Researcher: The target is the ribosomal silencing factor RsfS from Spirochaetota: MGGTVLDSKAFAYQSAEILAQHKALNVLVMDVHEIAGWADYFVLATSTSSTHMRGLQKHIEEFLDSEKIDLLNRPEVTDDQCWLLMDAQDVIINIMSAEAREFYDLESLWFNAPRFAVTFRGNGI

The starting design is a 65-residue minibinder: MSEEERRIREAEREAEEIIRAYEEEGPPMPRAIREYVRSAVYRERGIPIDKRPLSDYLIERRARR

Folding the sequences together gives this model.
């Protein structure tokens, strides 16, 4: 069989796992294809500081490079650094502060989208 | 105009009102999120994907792929 391009579901889950492995909180994969049509999955993750957000960003960018996936745009970050968005074409990755995540409540706008929480159960303290 | 076109226009107005309300209290939404708000409103109003007009953002997005 020809290509080895990672499909969007596998990419979304692997991105979510990377975020969880690097201590992002409340990592969630949402299947938005039937709502949006222009993207297949949203990945949501909560960062605990702007430094943590940028570290998560770096890990995702390394994964994108390894899979030869280009972002459609430079990552978008709000002025207060509470929300970083990376548009990886079929998968939209959102890293948000807890405050931004609660305020925007994007989960409530995703009615009937299948949701899959992702947790890292490594050997913590 | 057709009923379908009226429903689309009403959905777009509602989406813009939602976006404006958020952006009055917080930073501007990333462009993909503004588009998702529109998508969610279309879905809530029962407008199937193939009947939704392409926004300028979606046209630009497709051009970059």
């Amino acid at each position: 069989m020809g290509g080895t391009v990672l499909d969007s579901k596998a990419f979304a889950y692997q991105s979510a796992e990377i975020l969880a492995q690097h201590k992002a909180l409340n990592v969630l994969v949402m299947d938005v294809h039937e709502i949006a049509g222009w993207a297949d999955y949203f990945v949501l993750a909560t960062s605990t500081s702007s430094t943590h957000m940028r570290g998560l960003q770096k890990h995702i960018e390394e994964f994108l490079d390894s899979e030869k996936i280009d972002l459609l745009n430079r990552p978008e970050v709000t002025d207060d650094q509470c929300w970083l968005l990376m548009d990886a074409q079929d998968v939209i990755i959102n890293i948000m502060s807890a405050e931004a995540r609660e305020f925007y409540d994007l989960e409530s706008l995703w009615f009937n989208a299948p949701r899959f929480a992702v947790t890292f159960r490594g050997n913590g303290i | 105009m057709s009923e379908e076109e009226r429903r689309i226009r009403e959905a777009e107005r509602e989406a813009e009102e939602i976006i404006r309300a958020y952006e009055e209290e917080g930073p501007p939404m990333p462009r993909a999120i503004r588009e998702y708000v529109r998508s969610a409103v279309y879905r809530e109003r029962g407008i199937p994907i193939d009947k939704r007009p392409l926004s300028d953002y979606l046209i630009e997005r497709r051009a970059r792929r």

Where does it sit?

Modeller: Its second helix lies across a hydrophobic patch that includes target W38, F42, W83 and L85. The first helix and following loop meet target F103 and Y104, and the third helix reaches target L72 and D87. All structures and outcomes here are computed, not measured. Edits carry forward only when a variant beats the running best.

Researcher: Tell me if E35I with R65Y compromises binding.

Modeller: Yes, predicted binding is compromised. Isoleucine still touches target W38, but binder R65's salt bridge to target D90 goes, and tyrosine finds no steady partner. Either edit could be responsible.

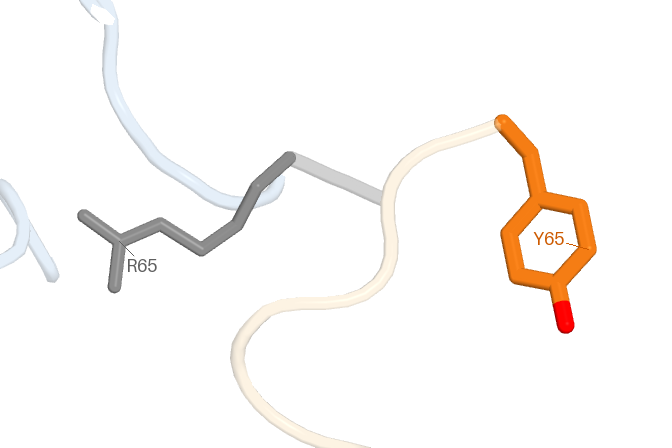
R65Y, with the old binder laid onto the new pose: old side chain gray, new orange, and no target residue (blue elsewhere) close enough to draw. Each close-up shows one of several predicted models, with close polar atoms joined by dashes; the description keeps to bonds found in a majority of the models.

Researcher: Label the Y22H, M29Q, P30K variant as gain, loss or neutral.

Modeller: A large predicted loss, with no reliable placement of the binder. Binder Y22 and M29 originally meet target Y104, and binder P30 rests against target W83 and L85. Making all three more polar probably undermines that hydrophobic packing.

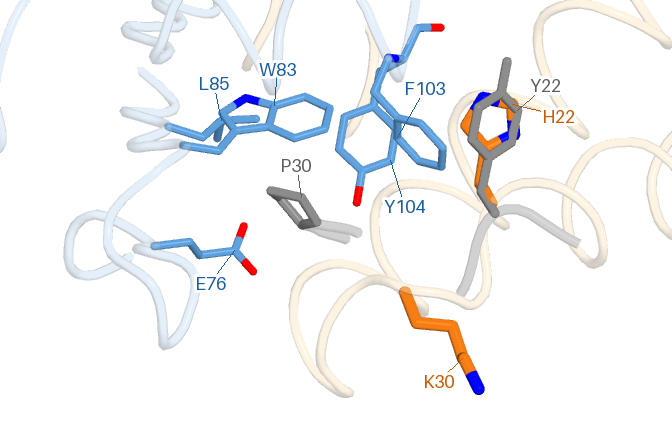
Y22H and P30K laid onto the earlier pose, with target E76, W83, L85, F103 and Y104.

Researcher: Would ordering Y22F with L58F give me a better binder?

Modeller: No, a worse one is predicted. Binder F22 keeps target F103 and Y104 and adds L109, but lacks the hydroxyl that bonds to Y104's backbone. Binder F58 meets target W38 as leucine does. The two effects cannot be separated.

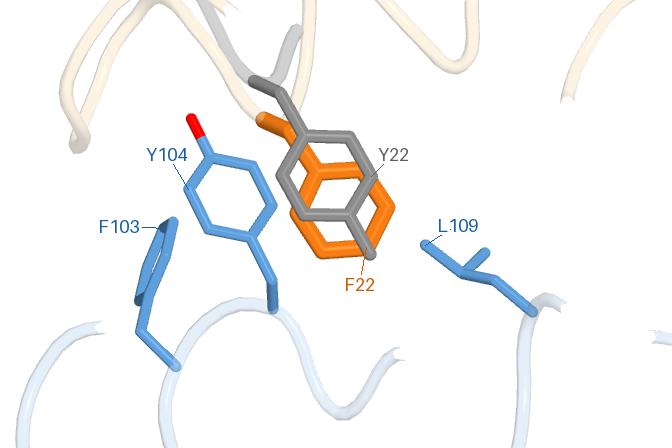
Y22F with target F103, Y104 and L109.

Researcher: Can you tell me whether Y22K with R61L damages the interface?

Modeller: Yes, binding is expected to suffer. Binder K22 stays against target F103 and Y104. Binder R61 has a salt bridge to target D87 and hydrogen bonds to the backbones of W38 and Q89, whereas leucine keeps only the contact with target L72. Losing that network is a plausible cause, though not an isolated one.

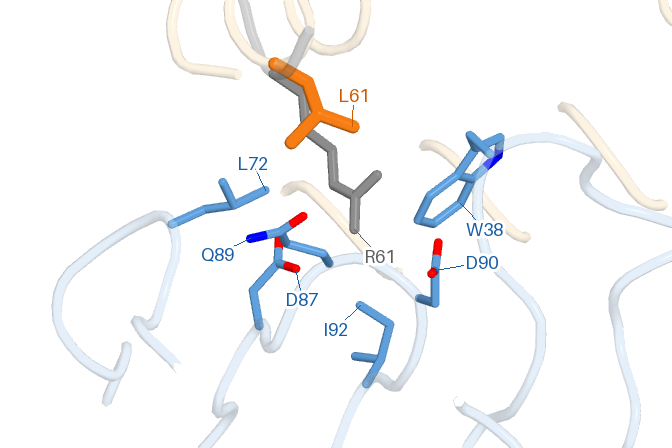
R61L with target W38, L72, D87 and Q89.

Researcher: Where does P27V stand relative to the running best?

Modeller: Level with it in predicted binding. Valine keeps the contact with target T78 and leans on Y104. The hydrogen bond to Y104 comes from the binder's backbone, which may explain the tolerance.

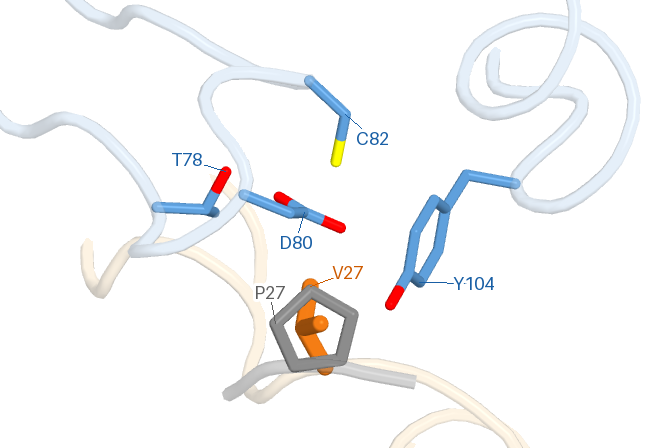
P27V with target T78 and Y104.

Researcher: Tell me if E35R with Y36K compromises binding.

Modeller: Yes, severely in the prediction, which finds no dependable pose. Binder Y36 normally sits among target V32, I35, F42 and W110, a nonpolar setting likely to suit lysine poorly. The charge reversal beside target W38 may also contribute.

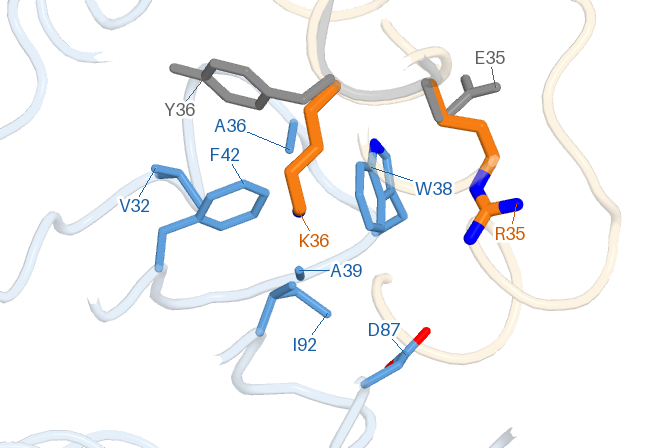
Y36K and E35R laid onto the earlier pose, with target V32, W38 and F42.

Researcher: Is R31Q with I49W a gain, a loss or neutral?

Modeller: Neutral, as modelled. Binder residue 31 bonds to target E76 through its backbone, which glutamine preserves. Tryptophan at binder 49 meets only target G37, as isoleucine does, so its bulk finds no new partner.

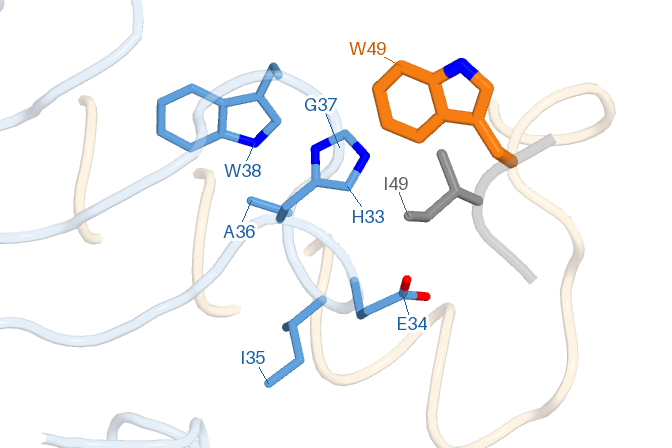
I49W with target residues H33 through W38.

Researcher: Would P30I, E35R and S39G together give me a better binder?

Modeller: No, a far worse one is predicted, and its placement is uncertain. The edits replace the proline against target W83 and L85, reverse a charge beside target W38, and remove the serine that hydrogen-bonds to W38. Glycine may also loosen the helix.

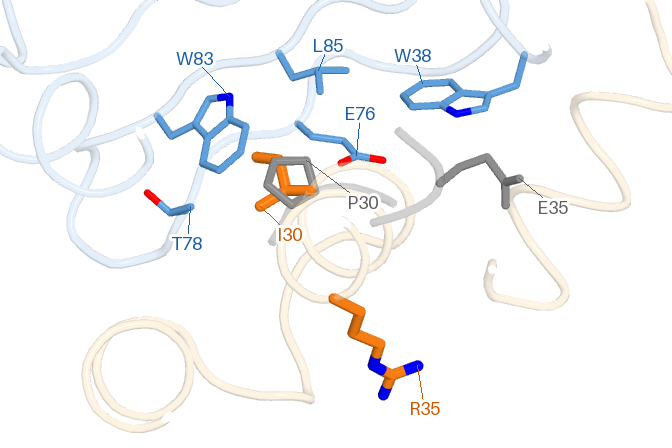
P30I and E35R with target W38, E76, W83 and L85.

Researcher: Does P27R damage the interface?

Modeller: No, predicted binding holds. Arginine keeps the backbone bond to target Y104 and adds salt bridges to target D80 and E99. These bring no net benefit, perhaps because pairing charges costs them favorable contact with water.

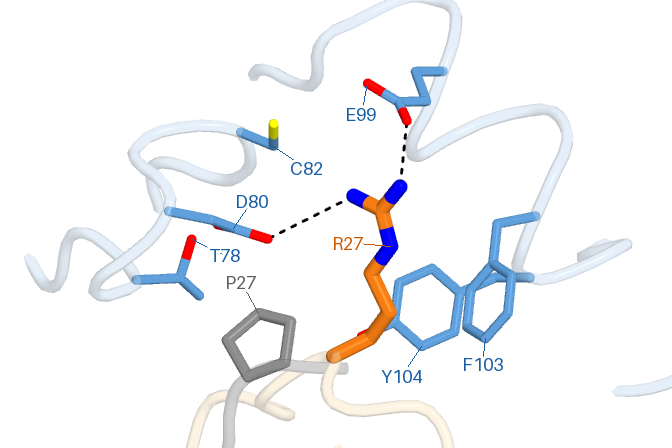
P27R with target D80, E99, F103 and Y104.

Researcher: Where does G26I with P30I stand?

Modeller: Far behind the running best in the prediction, with no trustworthy pose. Binder G26 only grazes target Y104, while binder P30 fits against target E76, W83 and L85. Glycine permits unusual backbone angles and proline restricts them, so replacing both may reshape the loop.

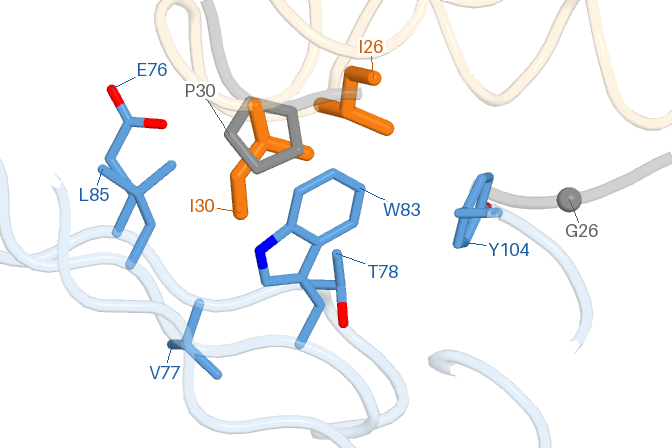
P30I and G26I with target E76, W83, L85 and Y104.

Researcher: Tell me if R43H with R64K compromises binding.

Modeller: It doesn't; it strengthens predicted binding, and both edits carry forward. Histidine stays against target I35 but loses arginine's bond to the backbone of target E34. Lysine still touches target L72 and bonds to N73. Elsewhere, binder A40 gains target F111 and binder P27 gains target D80. That packing may help, but the edited residues' own contacts don't explain the gain.

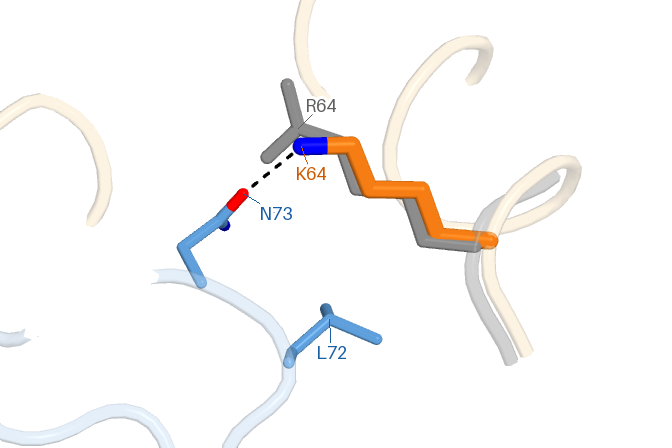
R64K with target L72 and N73.

Researcher: Label A40K with Y57F as gain, loss or neutral.

Modeller: Neutral by prediction, so neither is kept. Binder residue 40 trades target F111 for L109 and W110, while binder 57 trades a hydrogen bond to target D87 for contact with W38. The exchanges may roughly balance.

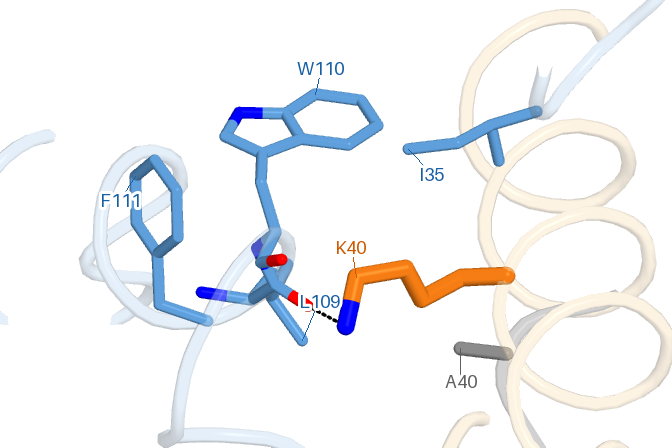
A40K with target L109, W110 and F111.

Researcher: Would ordering E35F give me a better binder than I have now?

Modeller: No, it is computed to be far worse. Phenylalanine touches target W38 as glutamate does, but the binder shifts, and its I33 loses target F42. The rigid ring may not fit the original arrangement, however attractive an aromatic neighbor for tryptophan looks.

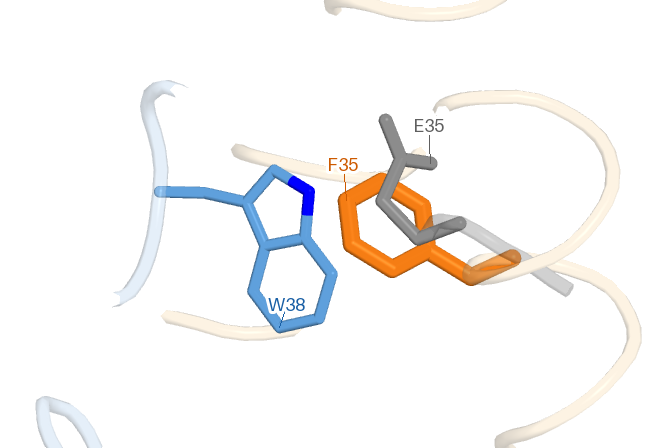
E35F with target W38.

Researcher: Can you tell me whether E14R, I49A and D50E damage the interface?

Modeller: No, binding is expected to hold, and the running best stays. Binder positions 14 and 50 have no steady partner before or after. Alanine at 49 nearly lets go of target G37, suggesting that contact matters little.

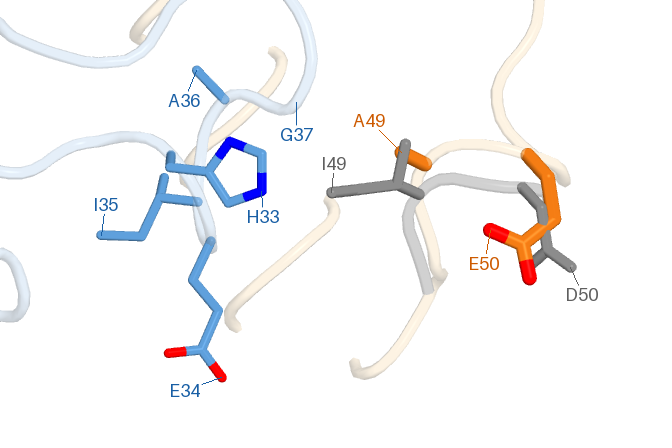
I49A and D50E with target residues H33 through G37.

Researcher: Where does Y22L stand relative to the running best?

Modeller: Ahead in predicted binding, so it is kept. Leucine retains target F103 and Y104, swaps L109 for E107, and gives up the hydrogen bond to Y104's backbone. Nearby, binder P27 gains target A100 and F103. The hydrogen bond is apparently dispensable, and a smaller nonpolar side chain may fit these rings better.

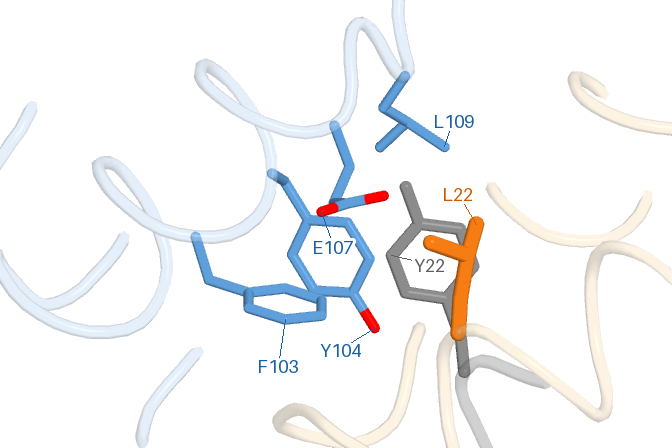
Y22L with target F103, Y104, E107 and L109.

Researcher: Tell me if P30V with A40I compromises binding.

Modeller: Yes, predicted binding falls sharply. Valine keeps target E76, W83 and L85 but loses T78, and binder residue 40 moves from target F111 to W110. Binder M29 also loses target W83, and binder I33 loses target L85. Proline may position those neighbors, though A40I could share the blame.

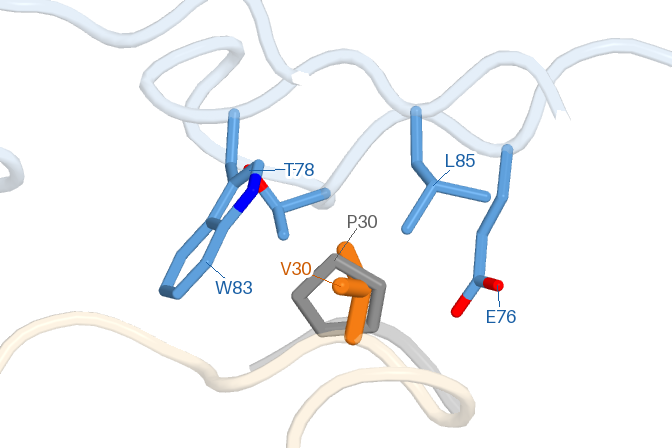
P30V with target E76, T78, W83 and L85.

Researcher: Label E14R, I49A and L54P together as gain, loss or neutral.

Modeller: A predicted gain, and all three are kept. Binder residue 14, previously without a partner, now brushes target F116 and F120. Binder A49 only skims target A36 and G37, and binder 54 has no steady contact either way. Proline might stiffen its loop, but the earlier neutral variant with E14R and I49A also carries D50E and lacks Y22L, so L54P is not isolated.

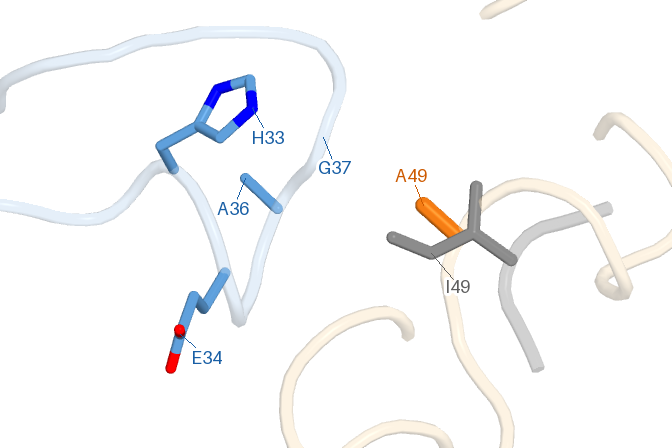
I49A with target H33, E34, A36 and G37.

Researcher: Which design is best overall?

Modeller: The one carrying E14R, Y22L, R43H, I49A, L54P and R64K, which has a confidently modelled interface and is predicted to bind far better than the start: MSEEERRIREAERRAEEIIRALEEEGPPMPRAIREYVRSAVYHERGIPADKRPPSDYLIERRAKR

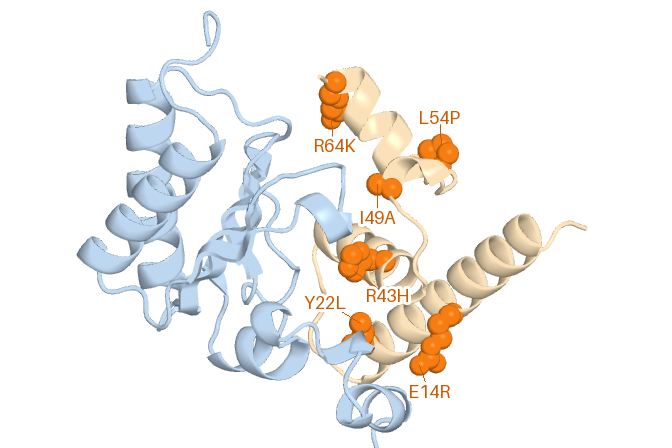
The final complex, target pale blue and binder pale orange, with side chains that differ from the start as orange spheres.

Researcher: What does this target want from a binder?

Modeller: The predictions favor a hydrophobic center, with binder P30 and I33 against target W83 and L85, and binder Y36 against target V32, I35 and F42. At binder 22, they favor leucine over tyrosine against target F103 and Y104. The best design also keeps polar partners around that center: binder E35 and S39 beside target W38, and binder R61 and R65 paired with target D87 and D90. Binder H43 and K64 are favored as a pair, and R14, A49 and P54 as a group, while binder positions 27, 31 and 49 tolerate the replacements tried.

The clearest thing to avoid is phenylalanine at binder 35. Every variant replacing binder P30, Y36, S39, R61 or R65 also fares worse in the predictions, though always alongside other edits. Extra salt bridges or bulk at the rim do not by themselves improve predicted binding.